The target is a YciI family protein from Telluribacter.

Target sequence: MLYVIHAYDYTDEQALQRRLEVRPQHLETVRQLKADGHFVIGGALLSPDDQMIGSMMVVDFADETSLRQWLDHDPYVQGRVWEKIDVKPFREAKV

Starting antibody Fv, numbered sequentially along each chain (H: heavy, L: light; target residues take no prefix): VH: QVQLQQSGAELVKPGASVKLSCKASGYTFDPAIINWVRQRPEQGLEWIGWIATFMPLPQYNEKFKGKATLTTDTSSSTAYMQLSRLTSEDSAVYFCARIDVGVSKHYWGQGTLVTVSA VL: DIVMTQSPATLSVTPGDRVSLSCRASQSVEIFVHWYQQKSHESPRLLIKYASTLESGIPSRFSGSGSGSDFTLSINSVEPEDVGVYYCQNVEESPFTFGAGTKLELK

Predicted complex (target, then binder):
């Protein structure tokens, strides 16, 4: 089952710096997710001023419970980068 | 305010293992990221690896896989690096560097000298 | 692995000089470069993070610039206390390799 994840960063003065510091750990975790066949596409959400303010990912998990368990261990969750995480089942349009 | 105290100098024989410690004291924040860096005599800096206090998944420079093992003990604010099967090429100063992610502050320990001598 | 190439290897200066130290990455690292100073018998000290952001407590005579693969650390008026070795580090992708360093010394 595909899921789309919209994650929104904290908005305090240190939020961007915190994201930058944790980013290498997050990317390594995503590389492992991709190697395990769970990652479709993802990246940073940007403000109009080209600053990273969140993340979007499309992932493939058996169910939402297994996805939520994985998300709880994401460096961006554990490192206080993502404040809010929205998860929705997702169906790709065939074009 | 925050101080990183590393364990004392080690004088060991080839083939031994040592476990180095890096303890944070003062007002520290979790989460944190601890990096380990080697500096051999009169040489530059080599990144060994890192470990986060909030995850048990250390990452290593491939050069140090099998040589270094990184762990943390969050209850004591201490990070550890075990170095295995030491040779004379492992004689160096070993630094820990801590990032307190919640306040984005970077700290370095004083270094631990490891001397491997027959 | 990303190779960080620093030049020159050694730079001899007079107090008051404006100097620039070069660091080149073997592939793009965007802004993900840190700069450190290491004085004799001391631990490294972070000067500049993410190519251009000055670390808290570092004198304003230090500045960083660059993005992609070419980076510069500048000291606009060298002081005698600035003697030491300066390292750049890739922090974009593991392994987080350092350059070989530039030694800054007084004439």
């Amino acid at each position: 089952m595909l899921y789309v994840i919209h994650a929104y960063d904290y908005t305090d003065e240190q939020a961007l710096q915190r994201r930058l510091e944790v980013r290498p750990q997050h990317l390594e975790t995503v590389r492992q997710l991709k190697a395990d066949g769970h990652f479709v596409i993802g990246g940073a959400l940007l403000s109009p001023d080209d600053q990273m303010i969140g993340s979007m990912m499309v992932v493939d998990f058996a169910d939402e419970t297994s996805l939520r368990q994985w998300l709880d261990h994401d460096p961006y969750v554990q490192g206080r980068v993502w404040e809010k995480i929205d998860v929705k089942p997702f169906r790709e349009a065939k074009v | 305010q925050v101080q990183l105290q590393q364990s004392g100098a080690e004088l060991v024989k080839p083939g031994a293992s040592v476990k180095l410690s890096c303890k944070a004291s003062g007002y520290t924040f979790d989460p944190a990221i601890i990096n380990w860096v080697r500096q051999r005599p009169e040489q530059g800096l080599e990144w060994i690896g890192w470990i986060a206090t909030f995850m048990p998944l250390p990452q290593y420079n491939e050069k140090f896989k099998g040589k270094a093992t990184l762990t943390t003990d969050t209850s004591s604010s201490t990070a550890y690096m075990q170095l295995s099967r030491l040779t004379s090429e492992d004689s160096a100063v070993y630094f820990c560097a801590r990032i307190d992610v919640g306040v984005s502050k970077h700290y370095w320990g004083q270094g631990t000298l490891v001397t491997v001598s027959a | 692995d990303i190779v960080m190439t620093q030049s020159p290897a050694t730079l001899s200066v007079t107090p008051g000089d404006r100097v620039s130290l070069s660091c080149r990455a073997s592939q793009s690292v965007e802004i993900f470069v840190h700069w450190y100073q290491q004085k004799s018998h001391e631990s490294p000290r972070l000067l500049i993070k993410y190519a251009s952001t000055l670390e808290s407590g570092i004198p304003s005579r230090f500045s960083g610039s660059g993005s992609g693969s070419d980076f510069t650390l500048s000291i606009n008026s060298v002081e005698p206390e600035d003697v030491g070795v300066y390292y750049c580090q890739n922090v974009e992708e593991s392994p987080f390799t350092f350059g070989a360093g530039t030694k800054l010394e007084l004439k």

All structures and binding effects here are computed, and it would take experiments to confirm them.

Step 1. H:Pro56Gly renders the binder neither more nor less potent in the prediction. This CDR-H2 position makes no lasting contact with the target as either proline or glycine. A hydrogen bond appears nearby, between H:Gln59 and Glu28, but brings no net gain. The starting design remains the reference.

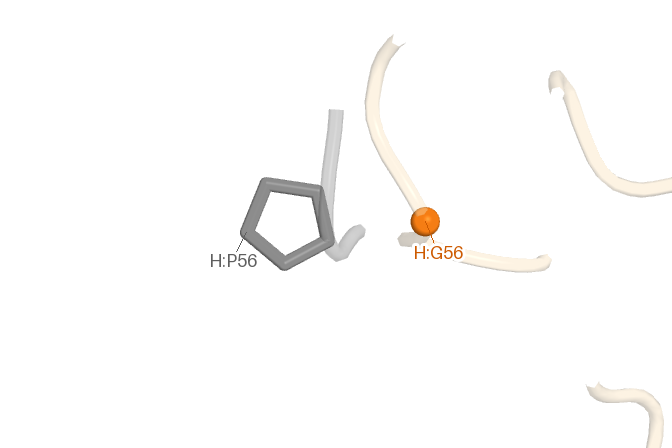
H:Pro56Gly, with no target residue near enough to draw; close-ups show the old side chain in gray, the new one in orange and target residues in blue. Each close-up shows one of several predicted models, with close polar atoms joined by dashes; the description keeps to bonds found in a majority of the models.

Step 2. According to the prediction, the H:Val101Glu plus H:Gly102Arg variant binds far worse than the reference. In CDR-H3, H:Val101 rests against Arg18 and Val22, while H:Gly102 only grazes Arg18. The variant has no reliable modelled position on the target. A carboxylate may suit the valine's nonpolar contact poorly, and arginine may crowd the loop, but the two effects cannot be separated. Neither mutation is kept.

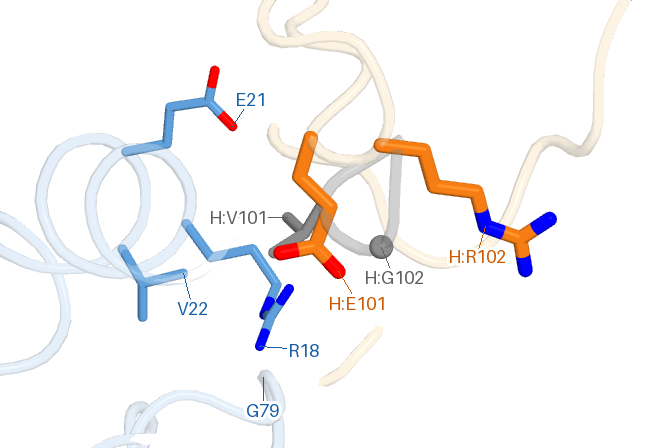
H:Val101Glu and H:Gly102Arg, with target Arg18, Glu21, Val22 and Gly79.

Step 3. The H:Phe54Arg plus H:Ser104Val variant is a drop, with far weaker predicted binding. In the reference, the CDR-H2 ring of H:Phe54 lies against Val22, Pro75, Gln78 and Gly79. H:Ser104, in CDR-H3, hydrogen-bonds to Gln14 and Glu21 and touches Gln17. With the ring traded for a charge and the hydroxyl gone, no dependable complex emerges. Either loss could be responsible.

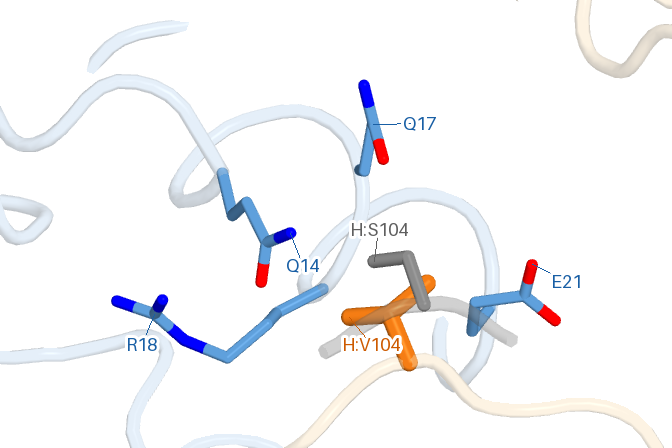
H:Ser104Val, with target Gln14, Gln17, Arg18 and Glu21.

Step 4. H:Met55Leu together with H:Gly102Pro is computed to be favorable for binding. Methionine at this CDR-H2 position touches Pro75; leucine keeps that contact and also reaches Gln25. H:Pro102 brushes Gln14 as well as Arg18. Elsewhere, H:Gln59 gains a hydrogen bond to Glu28 and L:Tyr50 gains one to Glu21. The branched leucine may fit more snugly and the proline may stiffen CDR-H3, though neither can be credited alone. This variant becomes the reference.

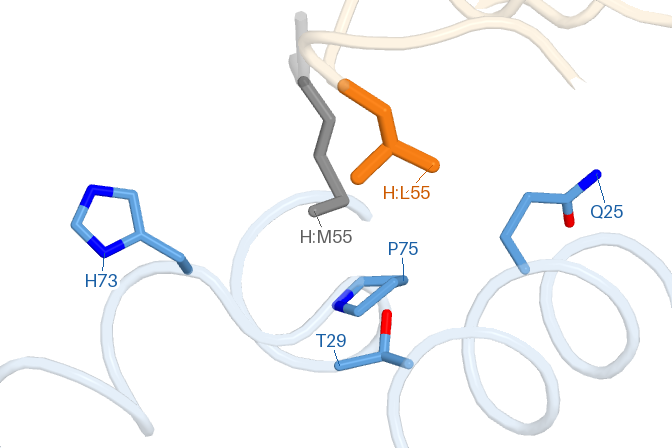
H:Met55Leu, with target Gln25, Thr29, His73 and Pro75.

Step 5. Following H:Ser104Asn, the binder is expected to bind much more weakly. In the current reference, the serine sits against Glu21 and hydrogen-bonds to it. Asparagine instead bonds to Gln14 and to the backbones of Gln14 and Arg18, and leans on Gln17. These new bonds apparently cannot replace a small hydroxyl paired with the Glu21 carboxylate. Serine stays.

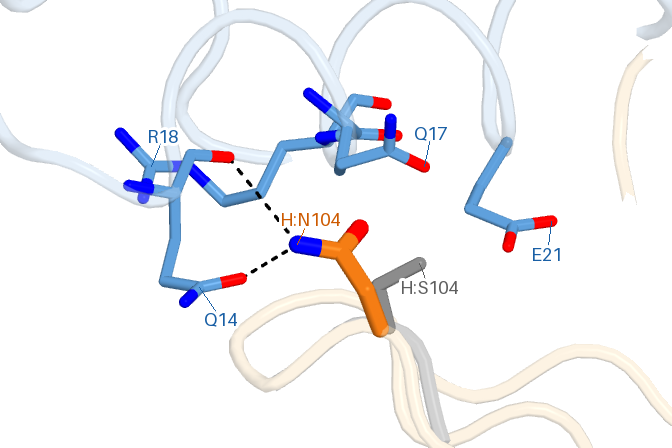
H:Ser104Asn, with target Gln14, Gln17, Arg18 and Glu21.

Step 6. H:Phe54Leu with H:Leu55Asn, compared with the reference, is predicted to reduce affinity sharply. H:Phe54 covers Val22, Pro75, Gln78 and Gly79, and H:Leu55 meets Gln25 and Pro75. The variant cannot be placed on the target with confidence. Shrinking one side chain and making the other polar plausibly strips too much hydrophobic surface from around Pro75. Both mutations are discarded.

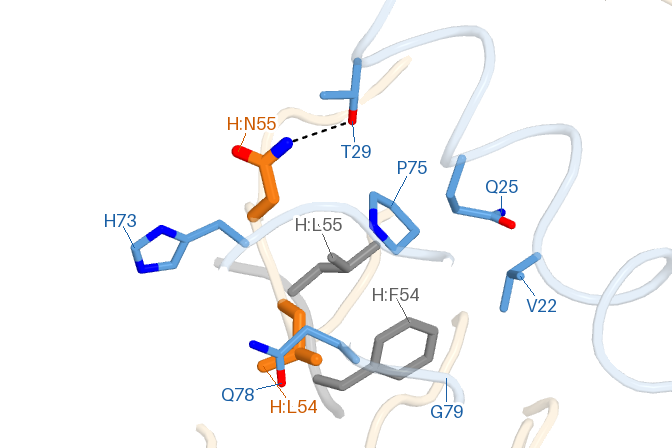
H:Phe54Leu and H:Leu55Asn, with target residues including Val22, Gln25, Pro75, Gln78 and Gly79.

Step 7. H:Phe54Ile renders the binder far less potent in the prediction. Here a single mutation is enough to leave the model without a reliable complex. Isoleucine is hydrophobic too, so the patch formed by Val22, Pro75, Gln78 and Gly79 seems to need the broad, flat face of a ring. That reading also fits the variants carrying arginine or leucine here. Phenylalanine stays.

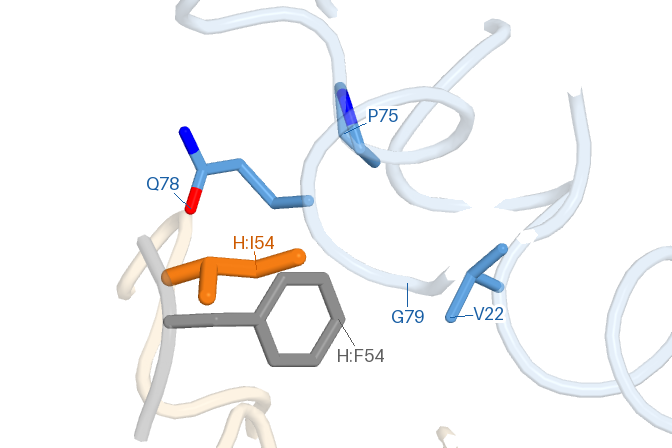
H:Phe54Ile, with target Val22, Pro75, Gln78 and Gly79.

Step 8. According to the prediction, the H:Pro58Ser variant binds far better than the reference. The proline has no stable target contact and the serine only grazes Glu28, but the rest of CDR-H2 rearranges its contacts. H:Trp50 now meets Glu28, H:Leu57 meets Gln25, and H:Leu55 trades Gln25 for His73, while H:Phe54 lets go of Val22. Removing the proline's backbone constraint probably lets the loop settle along the helix bearing Gln25 and Glu28. This variant is the new reference.

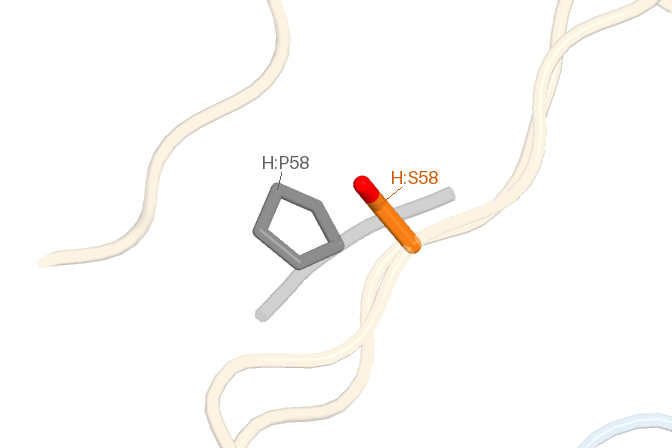
H:Pro58Ser, with no target residue close enough to be drawn.

Step 9. The H:Val103Thr plus H:Ser104Thr variant is a drop, predicted to bind worse. CDR-H3 position H:103 makes no steady contact with either side chain. H:Thr104 lies against Gln17, Arg18 and Glu21 but lacks the serine's hydrogen bond to Glu21. L:Lys49 gains a salt bridge to Glu21, while H:Val101 loses Arg18 and the L:Glu92 backbone loses its hydrogen bond to Arg23. The contacts point toward position H:104, although this pair does not isolate it.

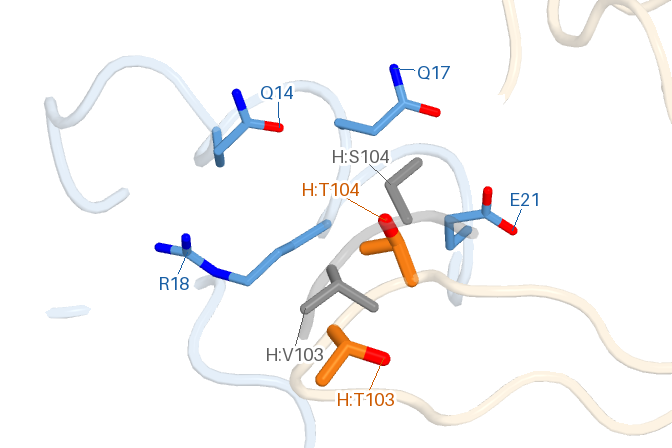
H:Ser104Thr and H:Val103Thr, with target Gln14, Gln17, Arg18 and Glu21.

Step 10. H:Pro102Arg is computed to be unfavorable for binding. Where proline just brushes Arg18, arginine reaches over to hydrogen-bond with the Gln78 backbone and lie against Gly79 and Arg80. Its neighbor H:Val101 loses Arg18. The cost may come from a looser loop, or from placing a positive charge near the target's Arg18 and Arg80. Proline stays.

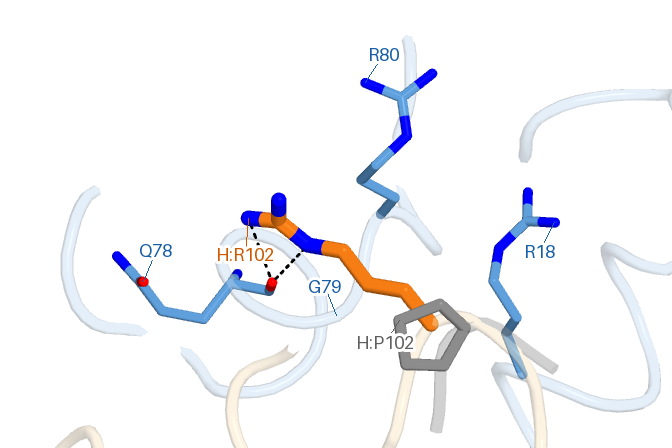
H:Pro102Arg, with target Arg18, Gln78, Gly79 and Arg80.

Step 11. Following H:Ala52Leu and H:Ser104Thr, the binder is expected to bind more weakly. Leucine reaches Gln25 from a CDR-H2 position where alanine has no steady contact, but H:Leu57 loses Gln25 and H:Phe54 loses Pro75. The threonine touches Gln17, Arg18 and Glu21 and hydrogen-bonds to Gln14 rather than Glu21. H:Val101 picks up Gly79, the L:Lys49 salt bridge to Glu21 returns, and the L:Glu92 backbone again releases Arg23. Either mutation could contribute, and neither is carried forward.

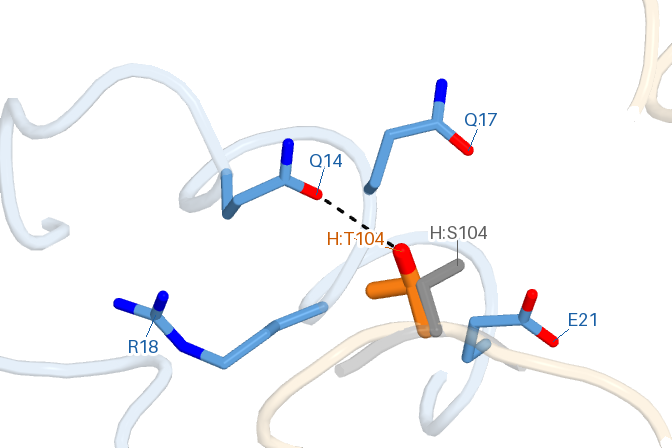
H:Ser104Thr, with target Gln14, Gln17, Arg18 and Glu21.

Step 12. H:Pro31Lys with H:Ala52Leu, compared with the reference, is predicted to preserve affinity. In CDR-H1, the proline only skims Gln78 and Gly79, whereas lysine lies along Gln78 and hydrogen-bonds to its side chain and backbone. H:Leu52 meets Gln25 and Pro75, and H:Gln59 settles against Glu28, but H:Phe54 again loses Pro75. The leucine may simply take over surface that is already covered. The reference is unchanged.

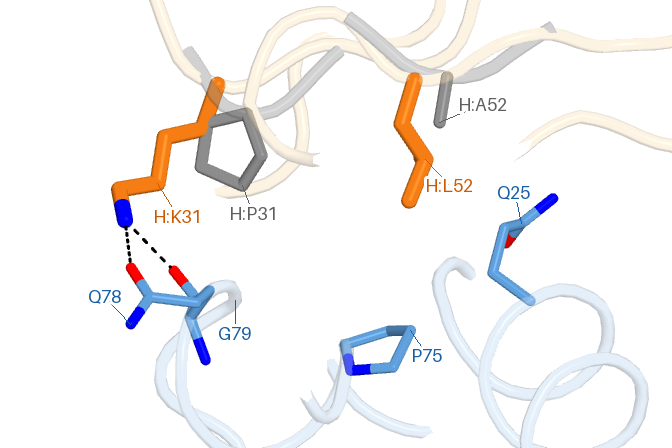
H:Pro31Lys and H:Ala52Leu, with target Gln25, Pro75, Gln78 and Gly79.

Step 13. H:Ile34Val leaves the binder's predicted potency about where it is. Neither side chain at this CDR-H1 position holds a contact with the target, so trimming a single carbon would be expected to matter little. Isoleucine is retained.

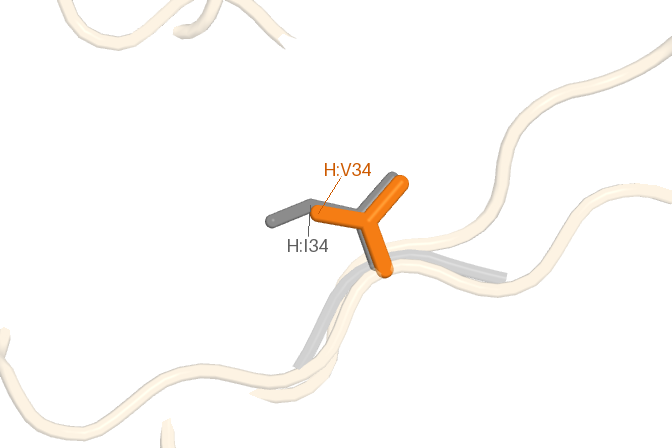
H:Ile34Val, with no target residue near enough to appear.

Step 14. According to the prediction, the H:Leu55Lys plus L:Ile31Phe variant binds about as well as the reference. Lysine replaces the leucine's packing on His73 and Pro75 with a hydrogen bond to the His73 backbone. In CDR-L1, phenylalanine rests on Leu20, which isoleucine only grazes. H:Phe54 gains Gln25 and H:Leu57 loses Thr29. The mutations may each be neutral or may offset one another, and neither is adopted.

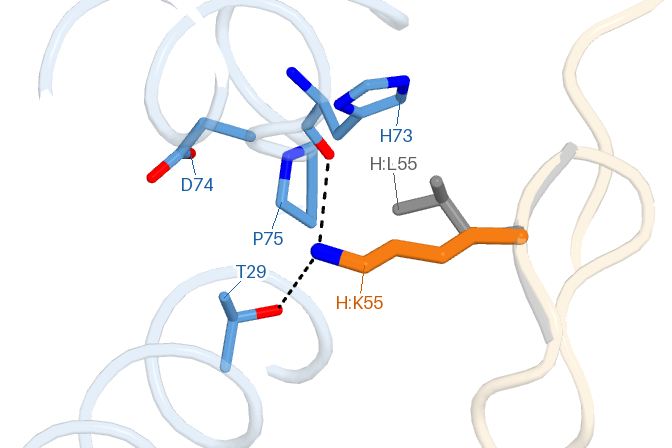
H:Leu55Lys, with target Thr29, His73, Asp74 and Pro75.

Step 15. The H:Ser104Thr variant is a drop, with weaker predicted binding. On its own, threonine touches Arg18 and Glu21 but hydrogen-bonds to Gln17 instead of Glu21. L:Lys49 again pairs with Glu21, while the contacts from H:Gln59 to Glu28, H:Val101 to Arg18 and the L:Glu92 backbone to Arg23 are lost. The extra methyl group probably keeps the hydroxyl from sitting as the serine's does. This mutation alone could account for the declines in steps 9 and 11.

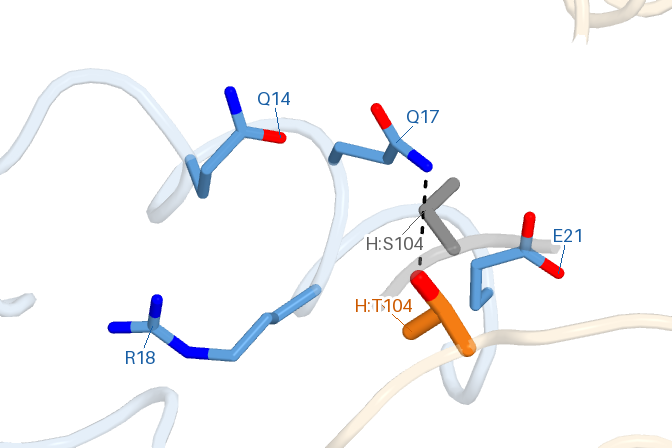
H:Ser104Thr alone, with target Gln14, Gln17, Arg18 and Glu21.

Step 16. H:Pro102Arg together with L:Ile31Leu is computed to be unfavorable for binding. As in step 10, arginine bonds to the Gln78 backbone and lies on Gly79 and Arg80, and H:Val101 loses Arg18. L:Leu31 makes fuller contact with Leu20 than isoleucine does, and L:Lys49 bridges to Glu21, but H:Leu55 loses Pro75 and H:Gln59 loses its bond to Glu28. The leucine evidently does not make up for the arginine, and both are set aside.

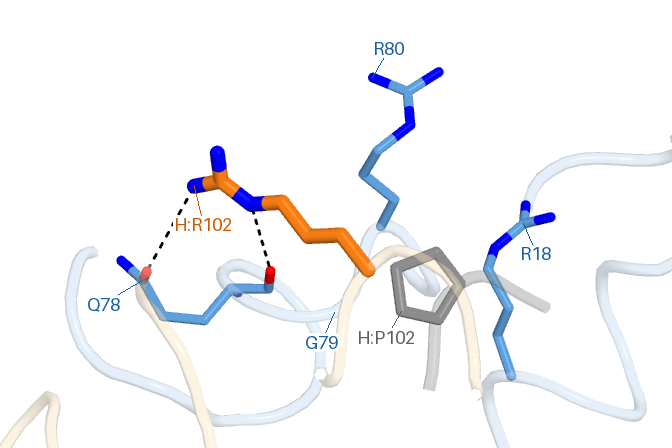
H:Pro102Arg, with target Arg18, Gln78, Gly79 and Arg80.

Step 17. Following L:Ile31Arg and L:Phe96Leu, the binder is expected to bind much more weakly. Isoleucine grazes Leu20, and arginine makes only glancing contact with Leu16, Leu20 and Gln51. In CDR-L3, the L:Phe96 ring rests on Pro24, a contact that the smaller leucine does not hold. Losing this ring-on-proline packing is a plausible cause, but a charge beside the target's leucines could also hurt. Neither mutation is kept.

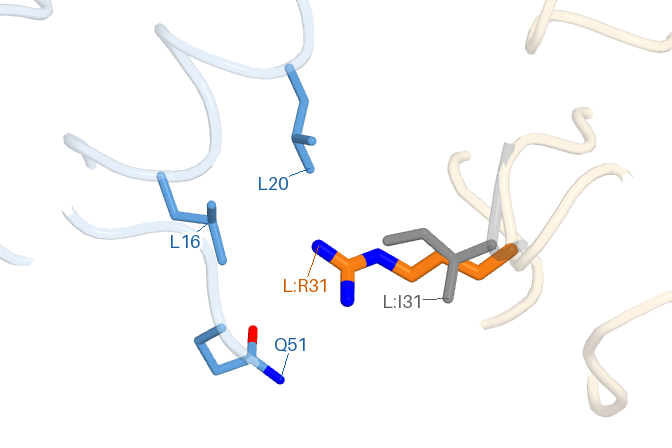
L:Ile31Arg, with target Leu16, Leu20 and Gln51.

Step 18. H:Ile33Ser, compared with the reference, is predicted to leave affinity about the same. The CDR-H1 isoleucine lies against Gln25, which serine hardly reaches. Meanwhile H:Phe54 gains Gln25, H:Trp50 gains Pro24 and L:Ile31 closes on Leu20, so other residues seem to compensate. The reference stands.

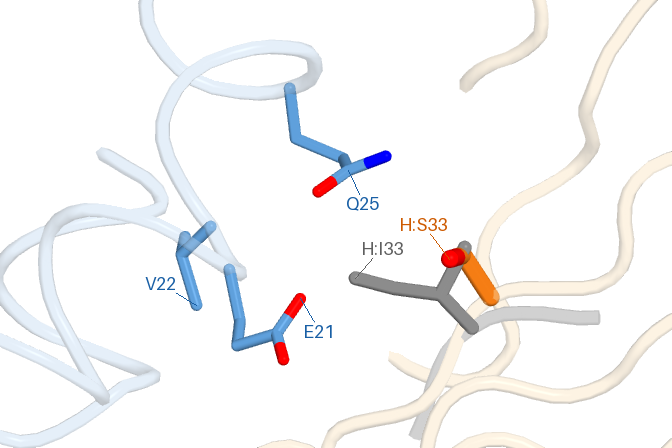
H:Ile33Ser, with target Glu21, Val22 and Gln25.

The best design overall is the reference from step 8, carrying H:Met55Leu, H:Pro58Ser and H:Gly102Pro. Its interface is modelled with confidence, and it is predicted to bind far better than the starting design.

Final sequence: VH: QVQLQQSGAELVKPGASVKLSCKASGYTFDPAIINWVRQRPEQGLEWIGWIATFLPLSQYNEKFKGKATLTTDTSSSTAYMQLSRLTSEDSAVYFCARIDVPVSKHYWGQGTLVTVSA VL: DIVMTQSPATLSVTPGDRVSLSCRASQSVEIFVHWYQQKSHESPRLLIKYASTLESGIPSRFSGSGSGSDFTLSINSVEPEDVGVYYCQNVEESPFTFGAGTKLELK

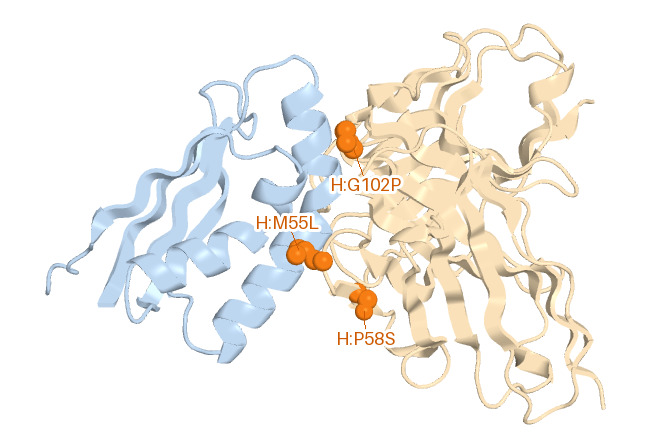
The final complex, with the target in pale blue, the binder in pale orange and the side chains that differ from the start as orange spheres.

The predictions favor a binder that follows the target helix from Arg18 to Thr29 and also covers the patch around Pro75. Glu21 is the polar center, taking hydrogen bonds from H:Ser104, H:His106 and L:Tyr50, with H:Ile99 alongside. Position H:104 does best with a small hydroxyl: threonine and asparagine both give up the Glu21 bond and lower predicted affinity. On either side, L:Glu92 forms a salt bridge with Arg23 and H:Gln59 hydrogen-bonds to Glu28.

Aromatic and aliphatic side chains supply the packing. H:Phe54 on Pro75 and Gln78 appears to need its ring. L:Phe96 on Pro24 and H:Val101 on Arg18 and Val22 also look worth keeping, though each is changed only in a pair. L:Phe32 and L:Tyr50 cover Leu20, and H:Leu55 covers His73 and Pro75. Serine in place of proline at H:58 is favored, apparently because it helps H:Trp50 and H:Leu57 lie along Gln25 and Glu28. Positions H:31, H:33, H:34 and H:56 accept the substitutions tried, without gain.

The predictions argue against giving up the ring at H:54, enlarging H:104 or putting arginine at H:102. They also caution against adding contacts for their own sake, since new hydrogen bonds and packing often bring no benefit when they displace the ones already in place.